# Reading a Minibinder Interface on a 4VR Domain Protein

The target is a 4-vinyl reductase (4VR) domain-containing protein from Cyanophyceae. Its site spans several helices and adjoining loops and strands, mixing hydrophobic patches with polar and charged residues.

Target sequence: MIDVKALISAQPSKGNYFAPDIYLQGDNEFGLLENRSGARLIALPDTLIRGLFTALDSELGIGAGVALTACGKTWGSAFYKRFADELQEYYGKPIQAMEMVEFLQTFKQCWKTHGYGLVEIDLKYYQNGFIGAEVVNSPFIACAPQGKNPMGFLEAGILAAFFSQLTGENLHCEQTTCESLGAEKNLFILGLKERLKPVSAWLTEGHDHATIMELLCRQQG

The starting minibinder has 64 residues and three helices: MTREERREERREEWDELEEEYDNSPEGKEYDREIEENRHSPNYPKAFKPFIEANRHIRKREGLD

Modelled complex:
């Protein structure tokens, strides 16, 4: 069994491609913000995001979550493609030759530099077909309605798309804890849709994230 | 209507909306890209046990 902590805590052999002072580039003459590969970026205040999420919730109800998950899938697919191209160019080798630590550490650096908070990937159950993720300081969840239900729809869509594109497995992402409900972290489980179906019921029964991961693995999967 | 009945109605509404997305041009393109990557794998070798585990389950459950 791979030691997950050692895998994700090791330092990459190269510097940080996503270091903010190098990755984020402005051209004030033309009013542009771009990343180092020339892709257009936008700096938005959280009040715009809050207004958008409030309007979606008001107009779509439960459909807001579906729409945000779909939006996250579009973002995650584009994110994966750009990330994979930039990584191969920077490391000078194909993705197949990259070590897990190089890949996951740069993913975390990229997430952080874009201002999405901090992300960690939990590989404890990956040989059983599940990947866990944790996010803290999400600006999207912070801007979402508080105290109602988990609100990590964008992150769920992004994570599902990223790891589905990476692996060729059509993965779904369920959120098990949320900062919008007072939790310390936003926790997610990635896996095949049919395998994740009982997660919602298990959360209602009061099981925590770790117990749910163990129950999922006991489905002989 | 009870709380449990309202939750079941919301779950059904969610599933209907999700299916609409899956059948949209965007949802179909999303699935097509994943399928393309499945047949042309481009991933760090350490992900192989994860991919093999999910492939085995998909075949067993008829989810291909």
């Amino acid at each position: 069994m791979i030691d997950v902590k050692a895998l994700i805590s090791a330092q990459p052999s190269k510097g940080n491609y996503f270091a903010p002072d190098i990755y984020l580039q402005g051209d004030n003459e033309f009013g542009l913000l771009e990343n180092r590969s020339g892709a257009r970026l936008i700096a938005l205040p959280d009040t715009l995001i809050r207004g958008l999420f409030t309007a979606l919730d008001s107009e779509l109800g439960i459909g807001a979550g579906v729409a945000l998950t779909a939006c996250g899938k579009t973002w995650g697919s584009a994110f994966y493609k750009r990330f994979a191209d930039e990584l191969q160019e920077y490391y000078g080798k194909p993705i197949q030759a990259m070590e897990m630590v190089e890949f996951l550490q740069t993913f975390k650096q990229c997430w952080k530099t874009h201002g999405y908070g901090l992300v960690e990937i939990d590989l404890k159950y990956y040989q059983n077909g599940f990947i866990g993720a944790e996010v803290v300081n999400s600006p999207f969840i912070a801007c979402a309605p508080q105290g109602k239900n988990p609100m990590g729809f964008l992150e769920a869509g992004i994570l599902a798309a990223f790891f589905s594109q990476l692996t060729g497995e059509n993965l779904h992402c369920e959120q098990t804890t949320c900062e919008s409900l007072g939790a310390e972290k936003n926790l997610f489980i990635l896996g095949l849709k049919e395998r994740l179906k009982p997660v919602s019921a298990w959360l209602t029964e009061g099981h925590d994230h770790a117990t749910i991961m163990e129950l999922l693995c006991r489905q002989q999967g | 209507m009870t709380r449990e009945e309202r939750r079941e109605e919301r779950r059904e509404e969610w599933d209907e909306l999700e299916e609409e997305y899956d059948n949209s041009p965007e949802g179909k393109e999303y699935d097509r890209e994943i399928e393309e990557n499945r047949h042309s794998p481009n991933y760090p070798k350490a992900f192989k046990p994860f991919i093999e585990a999910n492939r085995h389950i998909r075949k067993r459950e008829g989810l291909d």

All structures here are computed, and each outcome comes from comparing predicted interfaces, with nothing measured. Every trial alters the incumbent, the best design so far.

## 1. Y30F

Binder Tyr30, in helix 2, rests against target Lys73 and Ala161 and hydrogen-bonds to the Ala161 backbone. The predicted binding outlook for Y30F is strongly negative. The variant cannot be placed reliably on the target. Phenylalanine lacks only the hydroxyl, so that hydrogen bond probably anchors the ring.

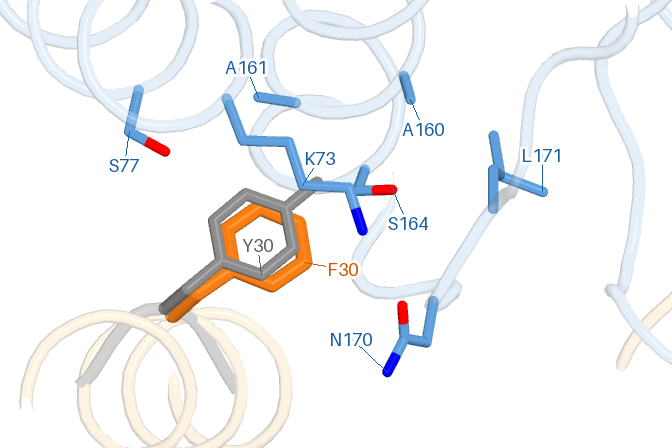
Y30F, with the old side chain gray, the new one orange and target residues, including Lys73 and Ala161, blue. Dashes in these pictures mark polar contacts in a single prediction; only those that persist from model to model count as bonds in the text.

## 2. D31R and I34V

In binder helix 2, Asp31 hydrogen-bonds to target Asn170, while Ile34 covers target Ser164, Gly168, Glu169 and Asn170. Assuming the binder acquires D31R and I34V, the complex is expected to be far less stable. Neither new residue keeps a consistent contact. The charge reversal, the shorter hydrophobic side chain or both could be responsible.

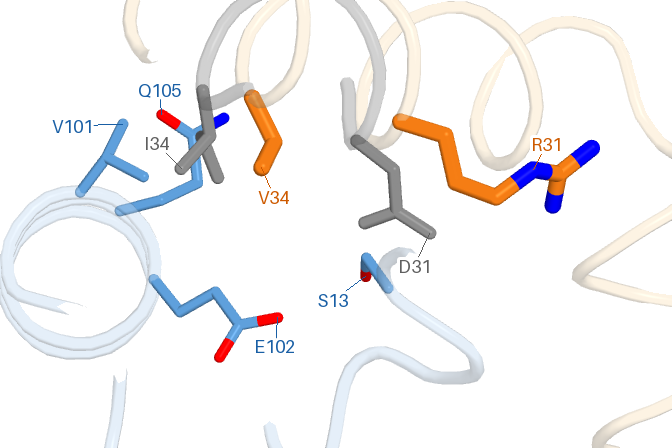
D31R and I34V in superimposed designs, with target Ser13, Val101, Glu102 and Gln105.

## 3. R58L

Binder Arg58, in helix 3, forms a salt bridge with target Glu169 and leans on Leu192. With R58L, the binder ends up binding much worse in the prediction. No dependable arrangement emerges. Leucine could offer hydrophobic contact but cannot pair with glutamate, which suggests that charge and reach matter here.

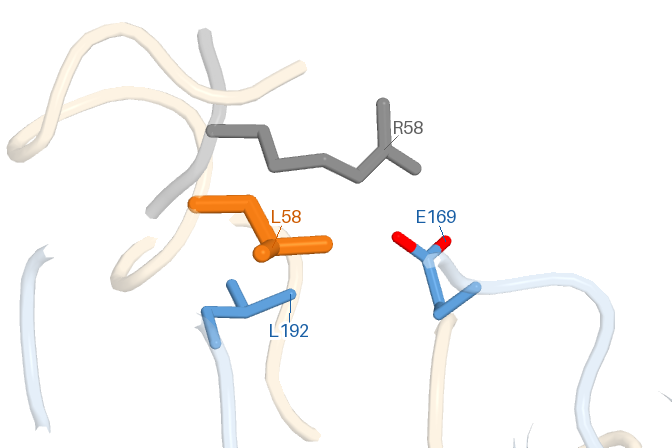
R58L beside target Glu169 and Leu192.

## 4. I34A

Binder Ile34 lies over target Ser164 and the loop from Gly168 to Asn170. The I34A variant is predicted to bind far less tightly than the incumbent. Its placement becomes uncertain, probably because a lone methyl group cannot fill the space between helix 2 and that loop.

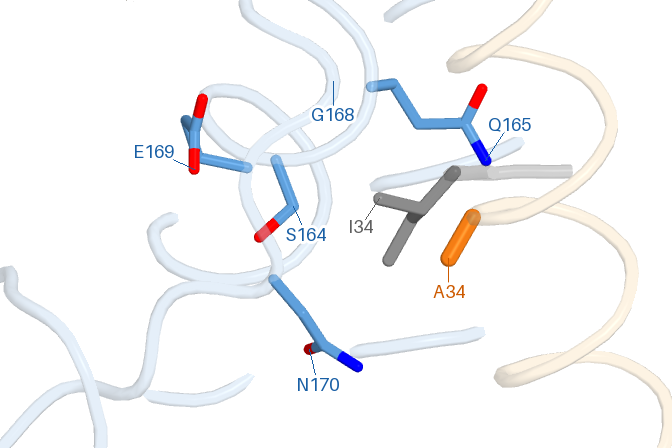
I34A overlaid on the earlier pose, near target Ser164, Gly168 and Asn170.

## 5. I51Y and L63Y

Binder Ile51, in helix 3, touches target Thr167, and Leu63, in the binder's tail, touches target Glu194. Modeling suggests that, upon I51Y and L63Y, the binder loses much of its affinity. No clear binding mode remains. The larger rings may fit poorly, but their effects cannot be separated.

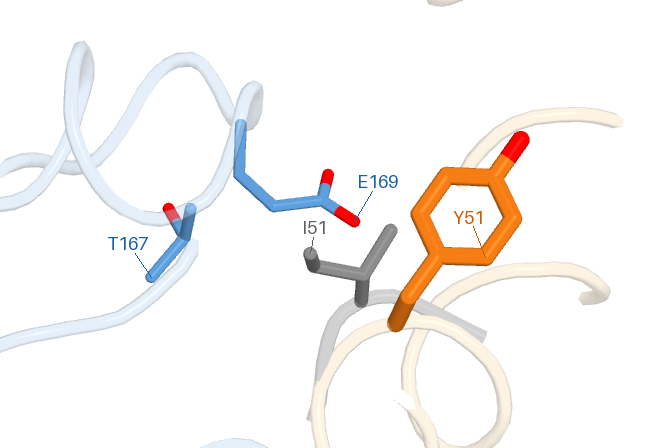
I51Y beside target Thr167 and Glu169.

## 6. R38G

Binder Arg38, late in helix 2, lies against target Gly168. Per the model, R38G probably lowers affinity sharply. The variant has no well-defined position on the target. Glycine may loosen the helix in this particular sequence, though the modest original contact does not explain so large a loss.

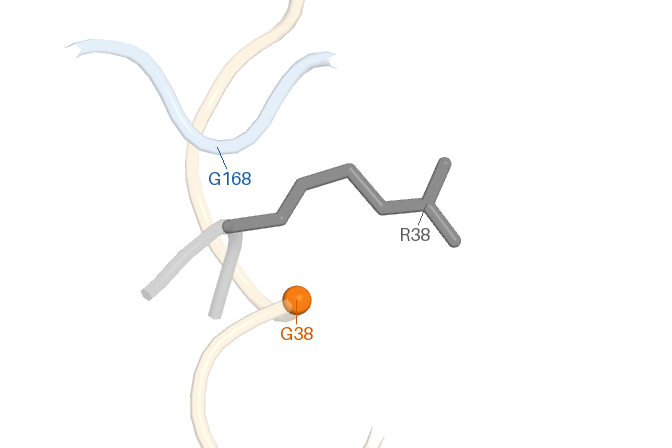
R38G overlaid on the earlier pose, beside target Gly168.

## 7. W14Y and E61L

Binder Trp14, in helix 1, sits on target Ile62, Gly65, Val66 and Phe153, while binder Glu61, in helix 3, has no regular partner. The predicted binding outlook for W14Y with E61L is positive, and this variant becomes the incumbent.

Tyr14 keeps the same partners, and Leu61 reaches target Gly221, although binder Arg10 and Leu17 lose touch with target Ile62 and Val66, respectively. A smaller aromatic ring apparently suffices on this hydrophobic patch, and leucine may add useful packing, but neither change can be credited alone.

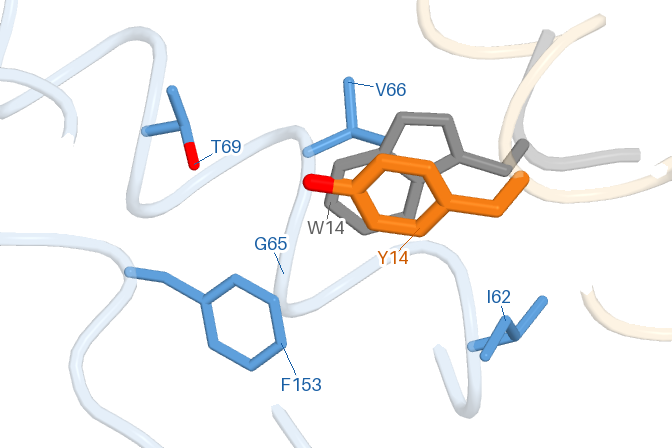
W14Y among target Ile62, Gly65, Val66 and Phe153.

## 8. N42H

Asn42, in the binder loop after helix 2, touches target Ile95, hydrogen-bonds to Gln96 and makes a backbone hydrogen bond with Tyr80. Assuming the binder acquires N42H, the complex is predicted to be about as stable as before. His42 retains only the Tyr80 bond, so the other contacts seem dispensable. The change is not kept.

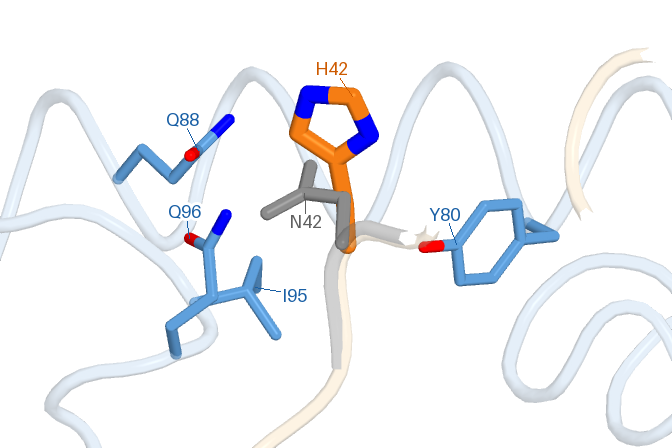
N42H near target Tyr80, Ile95 and Gln96.

## 9. Y43P

Binder Tyr43, in the same loop, rests on target Leu166. As for Y43P, the binder ends up with better predicted binding, and the change joins the incumbent.

Pro43 only grazes target Gln96, but binder Pro44 now meets target Gln96 and Leu166, and binder Leu17 regains target Val66. Binder Pro41 and Asn42 give up their hydrogen bonds to the target. Proline restricts the backbone, so it may favor a loop shape whose packing outweighs those bonds.

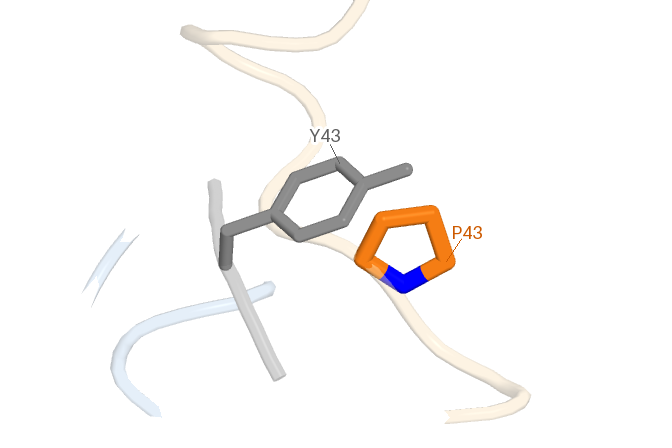
Y43P in superimposed designs, with no target residue near enough to draw.

## 10. I34S and R58I

Binder Ile34 contacts target Ser164, Gly168 and Asn170, and binder Arg58 engages target Glu169 and Leu192. The variant with I34S and R58I is computed to bind far less tightly than the incumbent. It finds no convincing placement. Lost packing and a lost salt bridge plausibly both contribute, as trials 3 and 4 suggest.

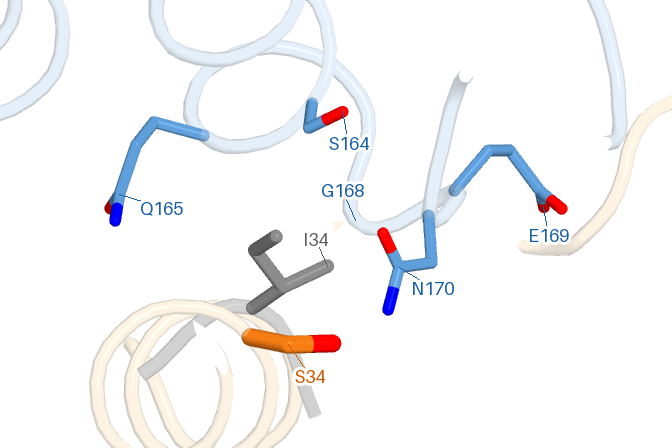
I34S overlaid on the earlier pose, near target Ser164, Gly168 and Asn170.

## 11. T2S

Thr2, at the binder's amino terminus, has no lasting target contact. Modeling suggests that, upon T2S, the binder roughly retains its affinity, and the incumbent stays. Ser2 is equally unengaged, which probably explains the result. Elsewhere, binder Ala46 and Phe47 pick up target Tyr126, while binder Pro44 leaves target Gln96.

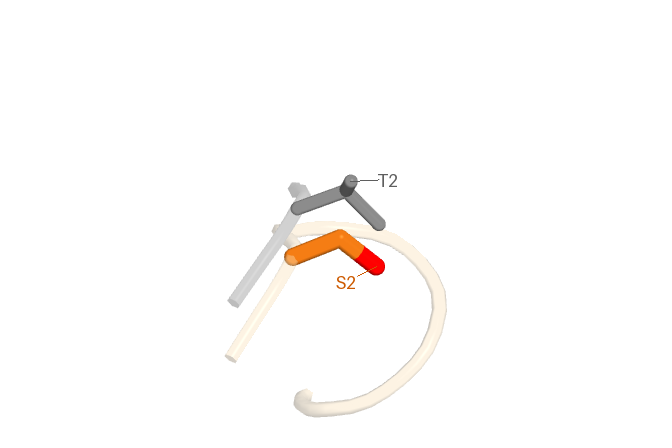
T2S, with no target residue near enough to draw.

## 12. Y30V and K45W

Binder Tyr30 holds target Lys73 and Ala161. Binder Lys45, in the loop, touches target Ala97, forms a salt bridge with Glu99 and shares a backbone hydrogen bond with Gln96. Per the model, Y30V with K45W probably lowers affinity greatly.

Val30 merely brushes the target, and Trp45 keeps only the backbone bond. Helix 1 contacts rearrange, and binder Asp31 loses target Asn170. Given trial 1, removing the tyrosine may be enough, though the missing salt bridge could contribute.

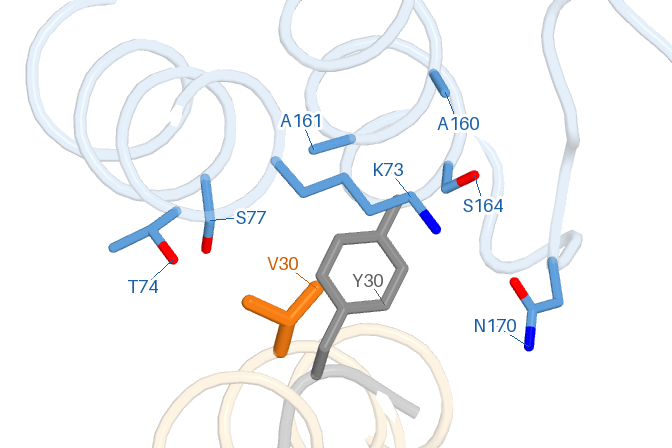
Y30V near target Lys73, Thr74, Ser77 and Ala161.

## 13. E33I

Binder Glu33, in helix 2, forms a salt bridge with target Lys81 and a hydrogen bond with Gln165. The computed binding outlook for E33I is strongly negative. Ile33 only skims target Ser77 and Gln165, and binder Asn37 also loses a hydrogen bond to Gln165. A nonpolar side chain apparently cannot sustain this polar network.

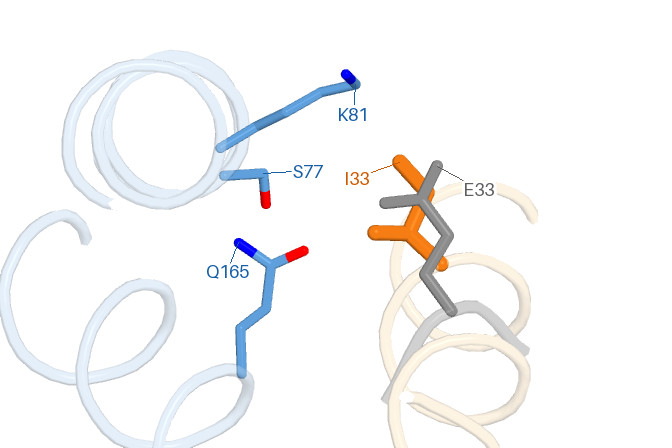
E33I beside target Ser77, Lys81 and Gln165.

## 14. R7N and R38G

Binder Arg7, in helix 1, lightly touches target Thr204, and binder Arg38 lies against target Gly168. Assuming the binder acquires R7N and R38G, the complex is expected to be about as stable as before. Neither change is kept.

Asn7 and Gly38 make faint contact with the same partners, and the loop contacts shift much as in trial 11. R38G alone is very costly in trial 6, so its effect seems to depend on the surrounding sequence; the contacts do not show why.

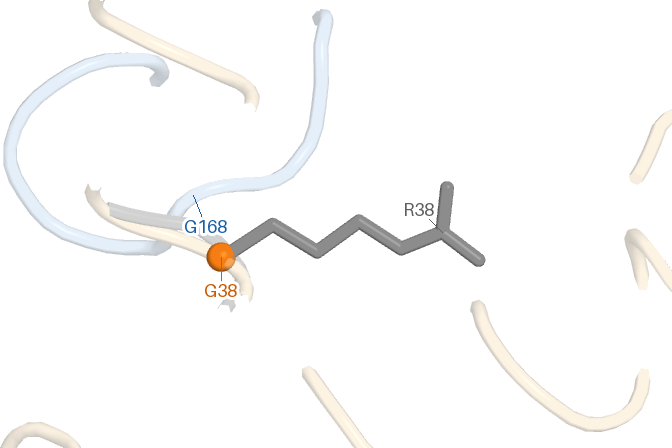
R38G beside target Gly168.

## 15. Y21L and A46S

Binder Tyr21, in helix 1, lies on target Ala70 and Lys73, while binder Ala46, in the loop, meets target Met100. With Y21L and A46S, the binder ends up with far worse predicted binding.

The binder shifts: Leu21 now meets target Asp21 and Ile22, Ser46 makes a backbone hydrogen bond with target Tyr126, and binder Tyr14 leaves target Ile62 and Gly65. Either losing the ring or placing a hydroxyl beside methionine might prompt the move.

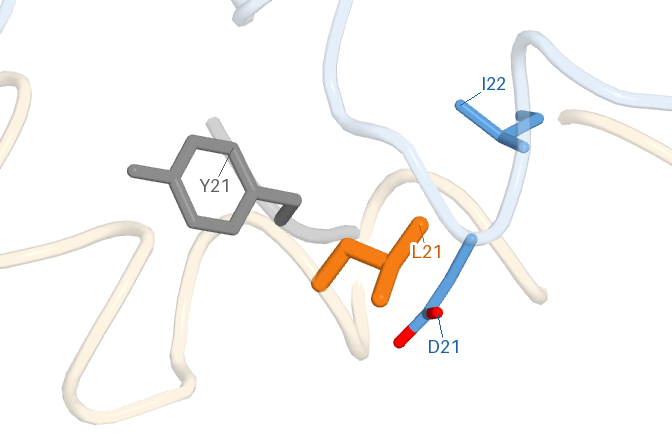
Y21L in superimposed designs, with target Asp21 and Ile22.

## 16. F50S and I57V

Binder Phe50, in helix 3, nestles among target Tyr126, Gly129, Phe130, Ile131, Thr167 and Leu171, and binder Ile57 touches target Arg195. The variant with F50S and I57V is predicted to bind much less tightly than the incumbent. No trustworthy pose results. Emptying the largely hydrophobic pocket around Phe50 seems the likelier cause, although neither change is tested alone.

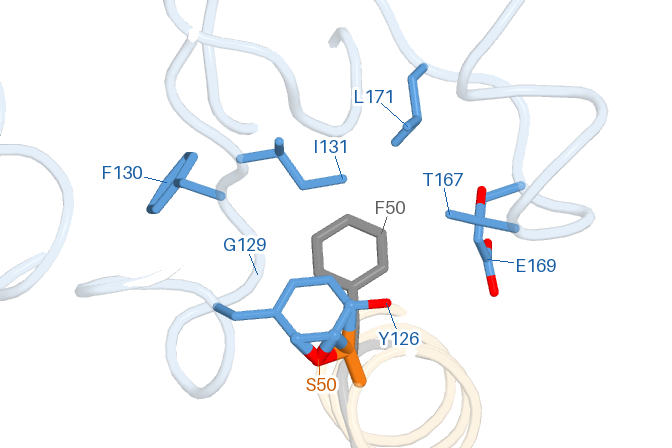
F50S among target Tyr126, Phe130, Ile131 and Leu171.

## 17. Y21E

Binder Tyr21 rests its ring on target Ala70 and Lys73. Modeling suggests that, upon Y21E, the binder keeps about the same affinity, so the incumbent stands. Glu21 lies against target Val66 and Ala70, and binder Ala46 and Phe47 gain target Tyr126. The ring thus seems optional, which points to leucine itself, Ser46 or their combination in trial 15.

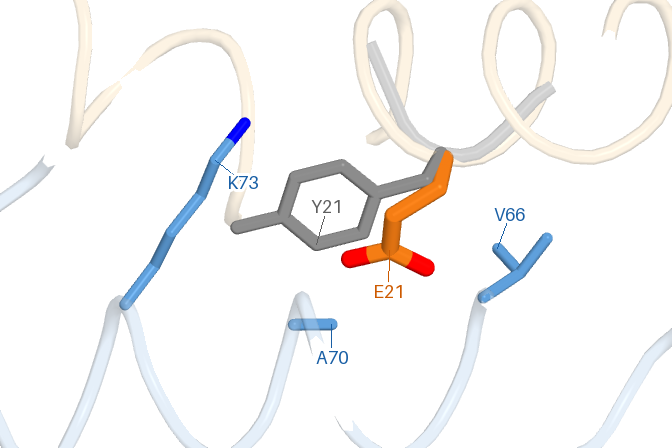
Y21E beside target Val66, Ala70 and Lys73.

## What this target wants

The best design carries W14Y, Y43P and E61L. It has a confidently modeled interface and is predicted to bind far better than the starting design.

Final sequence: MTREERREERREEYDELEEEYDNSPEGKEYDREIEENRHSPNPPKAFKPFIEANRHIRKRLGLD

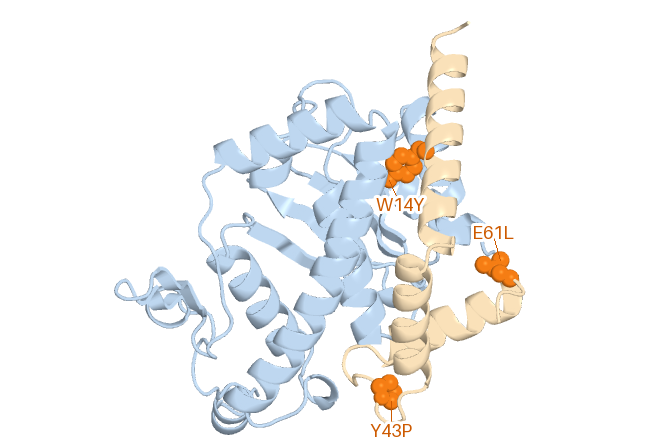
The final complex, with the target pale blue, the binder pale orange and side chains that differ from the start as orange spheres.

In binder helix 2, the predictions favor Tyr30, whose hydroxyl can reach the target Ala161 backbone, an acidic residue at 33 for target Lys81 and Gln165, and isoleucine's hydrophobic bulk at 34. In helix 3 they favor Arg58 opposite target Glu169 and, on evidence from paired changes only, an aromatic Phe50 and an aliphatic Ile51.

In the binder loop, the predictions favor proline at 43. Nearby Phe47 covers target Met100, Phe103 and Phe163, though no trial tests it. Binder Tyr14 and Leu61 are favored as a pair, while positions 2, 7, 21 and 42 each tolerate at least one substitution.

The predictions argue against removing the hydroxyl at binder position 30, shrinking 34 or probably 50, and replacing the charges at 33 or 58 with hydrophobic groups. Glycine at 38 is a risk that appears to depend on the rest of the design.